The starting design is an antibody Fv modelled against a TIGR02301 family protein from Chromatiaceae, or possibly one domain of it.

Target sequence: MRRIGLAAGLLLAAALAQAEPLDEQTGQLLVNAVEAAYALDLFNSRCRSDQSGRRTDNLNKELVSRFRMTVLDVQDDLFPEGYYRDAQARMQRDFLARLRAMGGCDGAKQARLRDELTRRYDTAMGEIAARP

Starting design: VH: EVKLHQSGAELVNPGASVKISCKAPGYPLTKISLEWVKQRPGHGLEWIGEIPPVNGKTNYNEKFKDKATFTADTSSNTAYMQLSSLTSDDSAVYYCAKGRAKYWGQGTTVTVSS VL: DIELTQSPSSMYASLGERVTITCKASQDISDYLNWFQQKPGKSPKTLIYHTPISKDGVPSRFSGSGSGQDYSLIISSLEFEDMGIYYCLQVISFPYTFGGGTKLELK

HC and LC mark the binder's heavy and light chains, each numbered sequentially, and residues without a prefix belong to the target. All structures and binding effects here come from computation, not laboratory measurement.

The HC CDR-H1 and CDR-H2 loops surround the target's Y83, while HC R100 reaches L72, D73, D76 and Y84. The light chain lies against V64, R68, T70 and L72, with its CDR-L3 meeting Y84 and R85.

## Variant 1: HC 32

Problem: Does HC I32→T leave predicted binding unchanged?

Solution: Yes, essentially. This CDR-H1 residue only grazes G82 as either isoleucine or threonine, so a smaller, more polar side chain has little to disturb. The starting design remains the current lead.

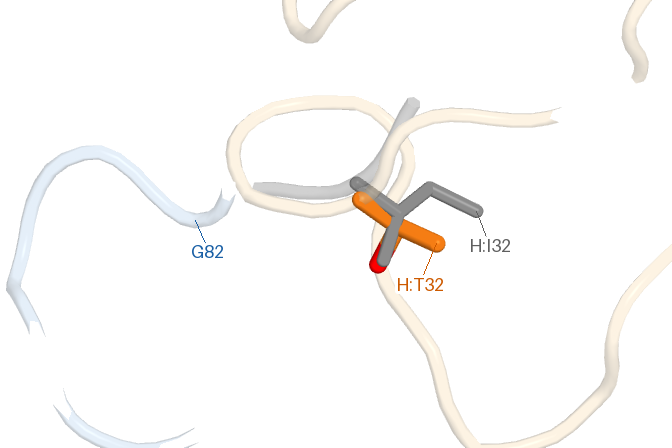
HC I32→T beside G82, with the old side chain gray, the new one orange and target residues blue. The close-ups each come from a single predicted structure, whose polar contacts are dashed; a bond that most other predictions lack is treated as absent in the text.

## Variant 2: LC 49 and 94

Problem: Is LC Y49→E + LC F94→K expected to keep, gain or lose binding?

Solution: It is likely to lose a great deal, and is dropped. Framework residue LC Y49 hydrogen-bonds to the R68 backbone, and LC F94 in CDR-L3 rests against R85. With both rings replaced by charges, no reliable pose emerges. Lysine may repel R85, but the replacements cannot be judged separately.

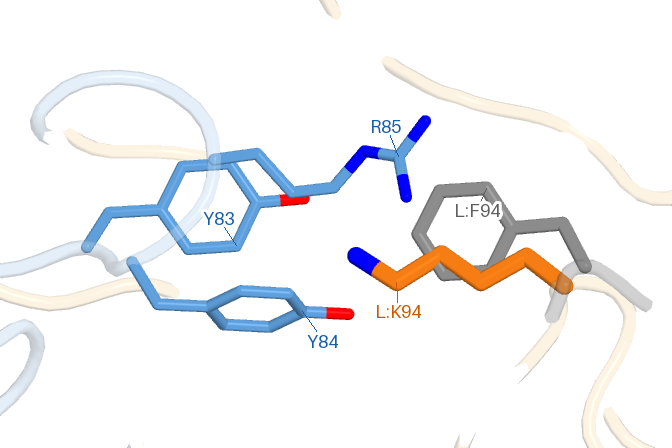
LC F94→K near Y83, Y84 and R85, with the variant overlaid on the earlier design's pose.

## Variant 3: LC 30

Problem: Say we engineer LC S30→K into the binder. Is the prediction gain, loss or no real change?

Solution: Gain. The CDR-L1 serine has no lasting contact, whereas the long, positive lysine forms a salt bridge with D57, which probably explains the improvement. LC Y49 also trades its bond to the R68 backbone for packing against D73. This becomes the current lead.

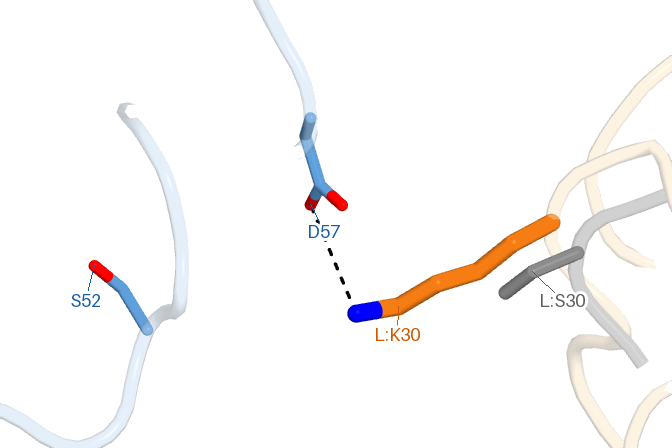
LC S30→K with the target's S52 and D57.

## Variant 4: HC 29

Problem: Quick check on HC L29→S: predicted gain, loss or wash?

Solution: Wash. Neither leucine nor serine at this CDR-H1 position engages the target. The hydrogen bond from HC N59 to Y83 disappears at no evident cost, suggesting it is dispensable. The current lead stays.

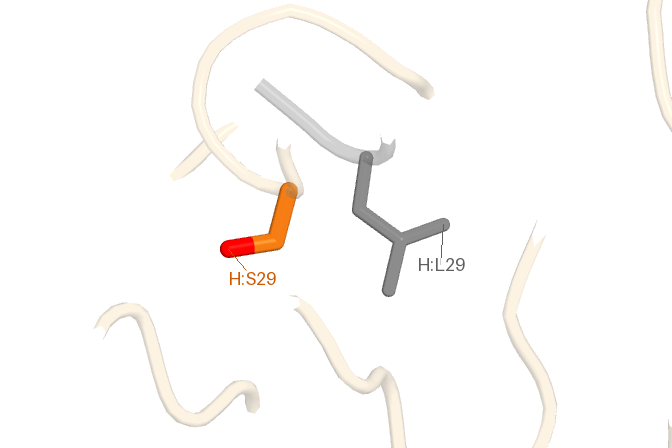
HC L29→S, with no target residue near enough to draw.

## Variant 5: LC 32

Problem: In which direction does LC Y32→F push modelled binding?

Solution: Nowhere much. Phenylalanine in CDR-L1 lies against L72 as tyrosine does, so the ring seems to matter more than the hydroxyl. The current lead keeps tyrosine.

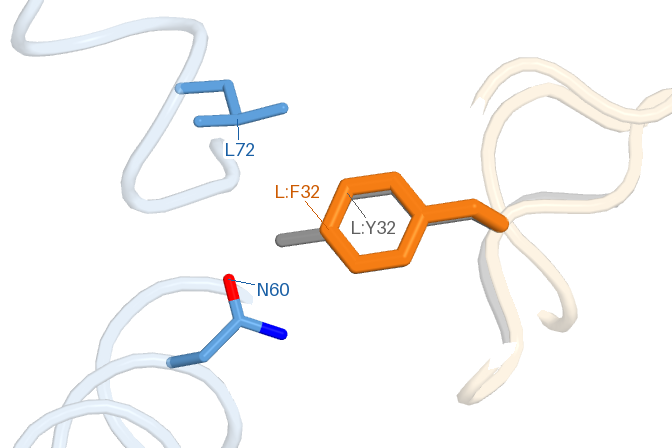
LC Y32→F with the target's N60 and L72.

## Variant 6: HC 27 and LC 49

Problem: Does HC Y27→F + LC Y49→A leave predicted binding unchanged?

Solution: Yes, roughly. HC 27 in CDR-H1 makes no regular contact with either ring. LC Y49 packs against D73 and hydrogen-bonds to it, and alanine gives up both interactions, so they appear to contribute little. Neither replacement is kept.

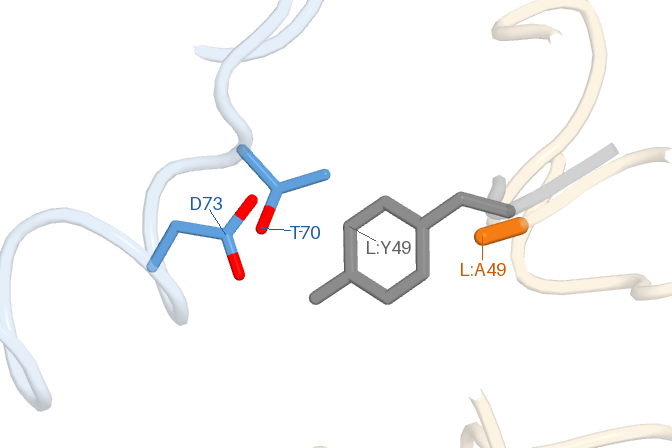
LC Y49→A with the target's T70 and D73.

## Variant 7: LC 32

Problem: Should we expect LC Y32→D to keep, gain or lose binding?

Solution: Expect a large loss. The ring against L72 is gone, and the model finds no convincing pose. A short, charged side chain is presumably a poor partner for leucine, particularly on a target surface that already carries several aspartates. The current lead stands.

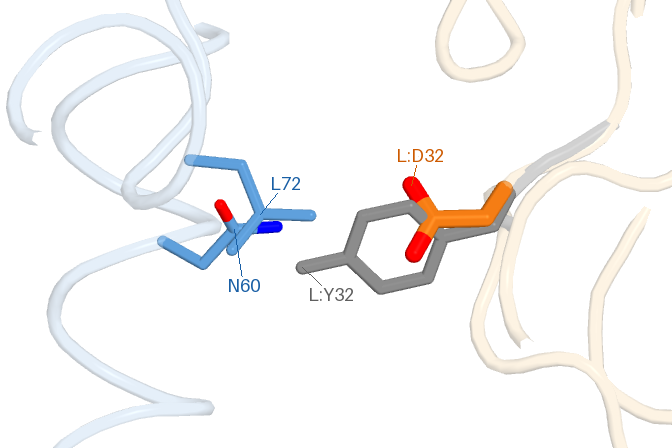
LC Y32→D near N60 and L72, with the variant overlaid on the earlier design's pose.

## Variant 8: LC 32 and 55

Problem: Say we introduce LC Y32→L + LC K55→G. Gain, loss or no real change in computed binding?

Solution: Loss, so both are discarded. Leucine still packs against L72. In CDR-L2, glycine loses the lysine's faint contact with R68, and neighboring LC D56 loses its salt bridge to that arginine. The missing ring, a more flexible loop or both could be responsible.

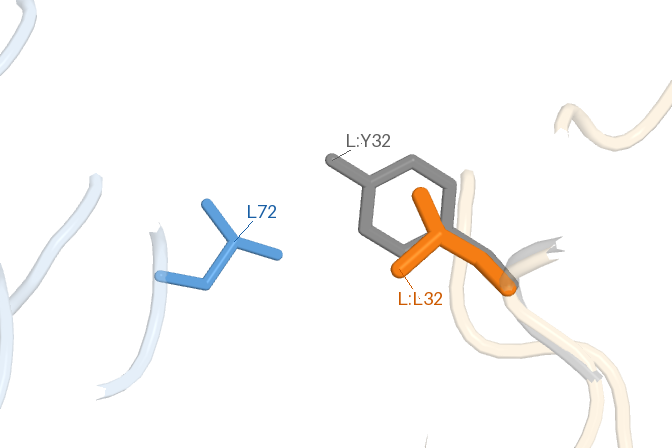
LC Y32→L beside L72, with the old binder overlaid on the new pose.

## Variant 9: HC 26

Problem: Quick check on HC G26→R: predicted gain, loss or wash?

Solution: Wash. Like glycine, arginine at this CDR-H1 position finds no stable partner on the target, so added positive charge alone does not seem to help. The current lead is unchanged.

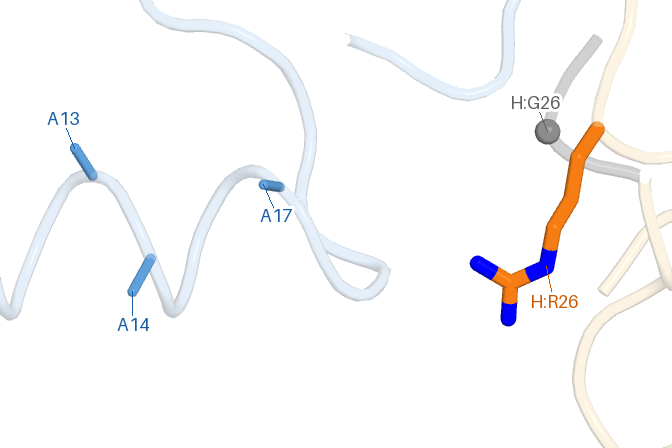
HC G26→R with the target's A13, A14 and A17.

## Variant 10: LC 32

Problem: In which direction does LC Y32→V push predicted binding?

Solution: Downward. Valine is hydrophobic but short, and hardly reaches L72. The salt bridge from LC K30 to D57 and the packing of LC Y49 against D73 also vanish. A large ring here may help seat the surrounding light chain, and tyrosine stays.

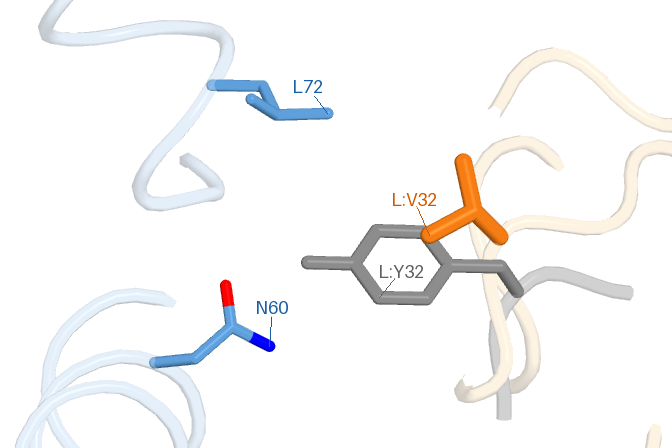
LC Y32→V with the target's N60 and L72.

## Variant 11: HC 32 and 33

Problem: Does HC I32→T + HC S33→A leave modelled binding unchanged?

Solution: No, it goes up, and both replacements enter the current lead. In CDR-H1, threonine gives up isoleucine's marginal contact with G82, while alanine packs against Y83 as serine does. The HC N59 hydrogen bond to Y83 is lost.

Since HC I32→T alone is neutral, the alanine probably matters, either itself or in combination. A nonpolar methyl may suit the Y83 ring better than a hydroxyl, though no new contact explains the gain.

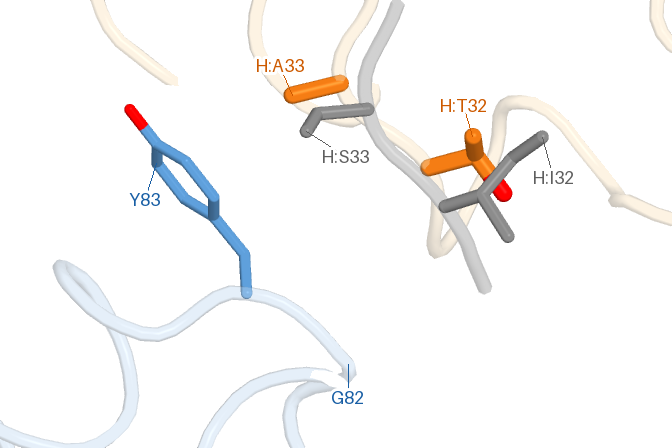
HC I32→T + HC S33→A with the target's G82 and Y83.

## Variant 12: HC 99

Problem: Is HC G99→K expected to keep, gain or lose binding?

Solution: It is likely to gain. The CDR-H3 glycine makes no lasting contact, but lysine packs against D73 and forms salt bridges with D73 and D77. Alongside HC R100, it appears to complement the acidic face of this helix. LC K30 also picks up a hydrogen bond to the S52 backbone. This becomes the current lead.

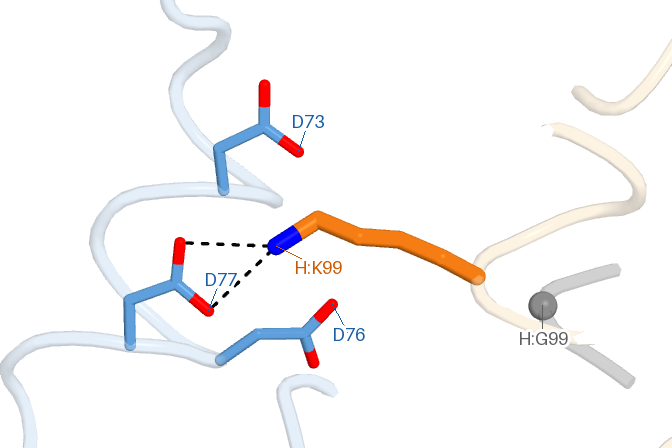
HC G99→K with the target's D73, D76 and D77.

## Variant 13: HC 100

Problem: Say we put HC R100→T into the binder. Is the prediction gain, loss or no real change?

Solution: A large loss. This CDR-H3 arginine packs against L72 and Y84 and forms salt bridges with D73 and D76. Threonine retains only the Y84 contact, and LC Y49 stops packing against D73. The position seems to need reach, charge or both, so arginine stays.

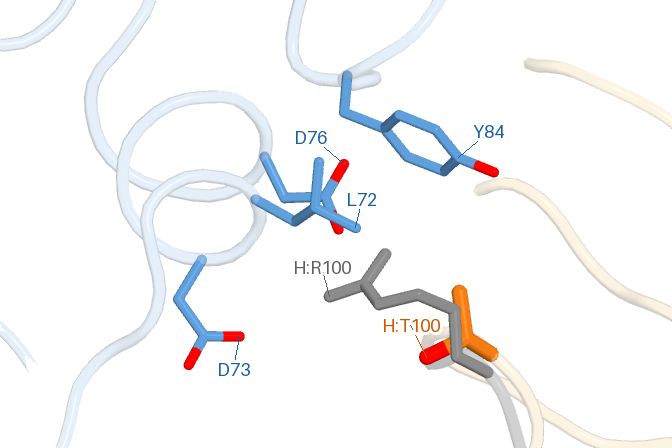
HC R100→T with the target's L72, D73, D76 and Y84.

## Variant 14: HC 52

Problem: Quick check on HC P52→L: predicted gain, loss or wash?

Solution: Loss, and proline is retained. Leucine in CDR-H2 still meets Y83, but HC E50 and HC P53 no longer pack against that ring, nor LC Y49 against D73. New contacts do not compensate: HC T32 packs against D76 and forms a backbone hydrogen bond with G82, and HC K57 makes a salt bridge with D86. The compact, rigid proline probably shapes the pocket around Y83.

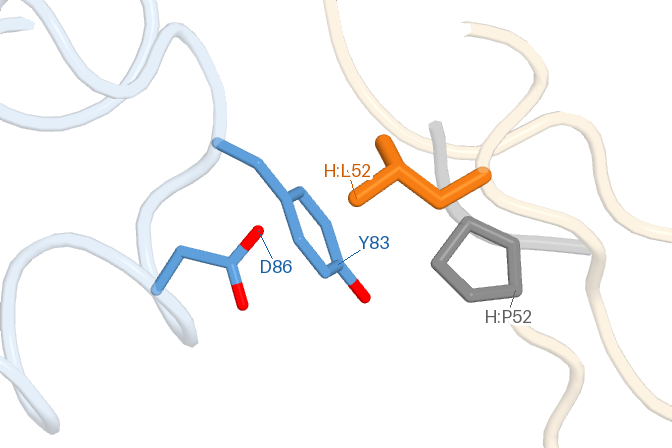
HC P52→L with the target's Y83 and D86.

## Variant 15: LC 56

Problem: In which direction does LC D56→N push computed binding?

Solution: It stays about level. The CDR-L2 aspartate forms a salt bridge with R68, whereas neutral asparagine only brushes it. This charge pair evidently adds little, perhaps because water competes for it. The current lead keeps aspartate.

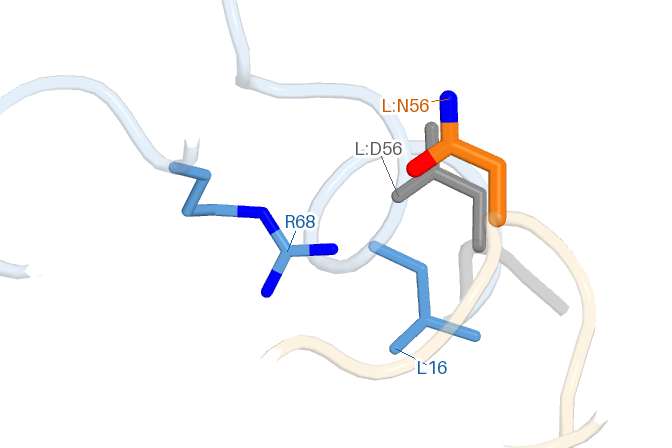
LC D56→N with the target's L16 and R68.

## Variant 16: HC 50 and LC 32

Problem: Does HC E50→R + LC Y32→D leave predicted binding unchanged?

Solution: No, it falls sharply, and both are rejected. HC E50 in CDR-H2 packs against Y83 and hydrogen-bonds to it, while LC Y32 covers L72. The variant has no dependable pose. Because LC Y32→D does this alone, the effect of reversing the charge at HC 50 remains unknown.

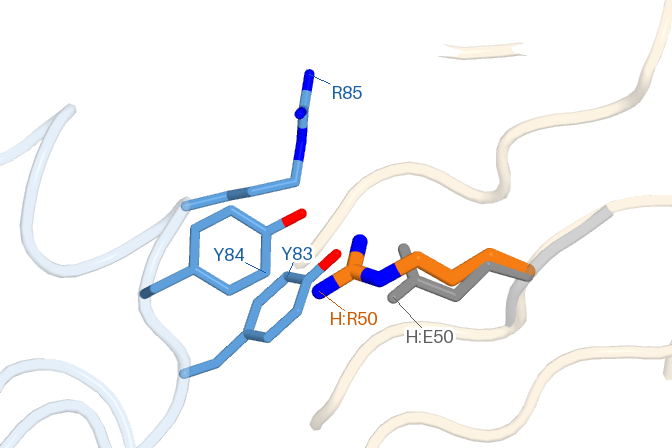
HC E50→R near Y83, Y84 and R85, with the variant overlaid on the earlier design's pose.

## Variant 17: HC 100

Problem: Should we expect HC R100→I to keep, gain or lose binding?

Solution: Expect a large loss. Isoleucine preserves the packing against L72 and Y84 but cannot form salt bridges with D73 and D76. The pose shifts: LC Y49 moves from D73 to the R68 backbone, and LC D56 loses its salt bridge with R68. With threonine also faring badly, the missing positive charge is the likely common cause. Arginine stays.

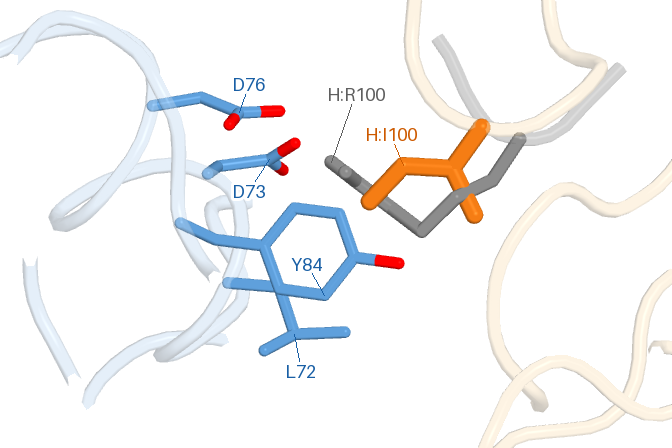
HC R100→I with the target's L72, D73, D76 and Y84.

## What the target wants

The best design carries LC S30→K + HC I32→T + HC S33→A + HC G99→K. It has a confidently modelled interface and is predicted to bind far better than the start.

Final design: VH: EVKLHQSGAELVNPGASVKISCKAPGYPLTKTALEWVKQRPGHGLEWIGEIPPVNGKTNYNEKFKDKATFTADTSSNTAYMQLSSLTSDDSAVYYCAKKRAKYWGQGTTVTVSS VL: DIELTQSPSSMYASLGERVTITCKASQDIKDYLNWFQQKPGKSPKTLIYHTPISKDGVPSRFSGSGSGQDYSLIISSLEFEDMGIYYCLQVISFPYTFGGGTKLELK

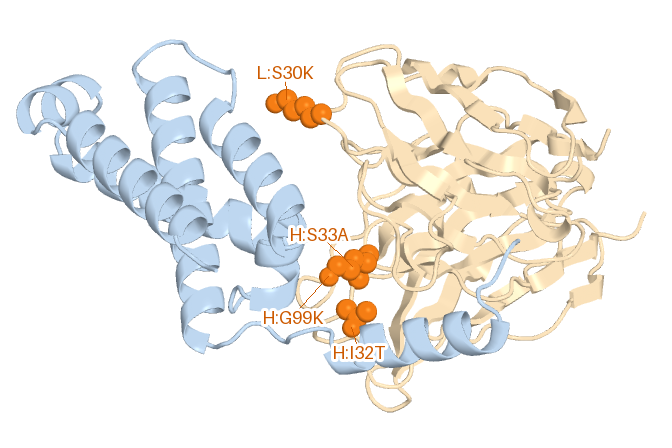
The final complex, with the target pale blue, the binder pale orange and side chains that differ from the start as orange spheres.

The predictions favor long, positive side chains placed within reach of the target's aspartates: HC R100 at D73 and D76, HC K99 at D73 and D77, and LC K30 at D57. They also favor an aromatic ring at LC 32 against L72, and a compact pocket for Y83, with alanine at HC 33 (tested alongside HC T32) and proline at HC 52. The contacts made by LC Y49, LC D56 and HC N59 appear less important.

The same predictions argue against removing the charge at HC 100, placing a small or acidic residue at LC 32, crowding HC 52 with leucine, or putting glutamate at LC 49 together with lysine at LC 94.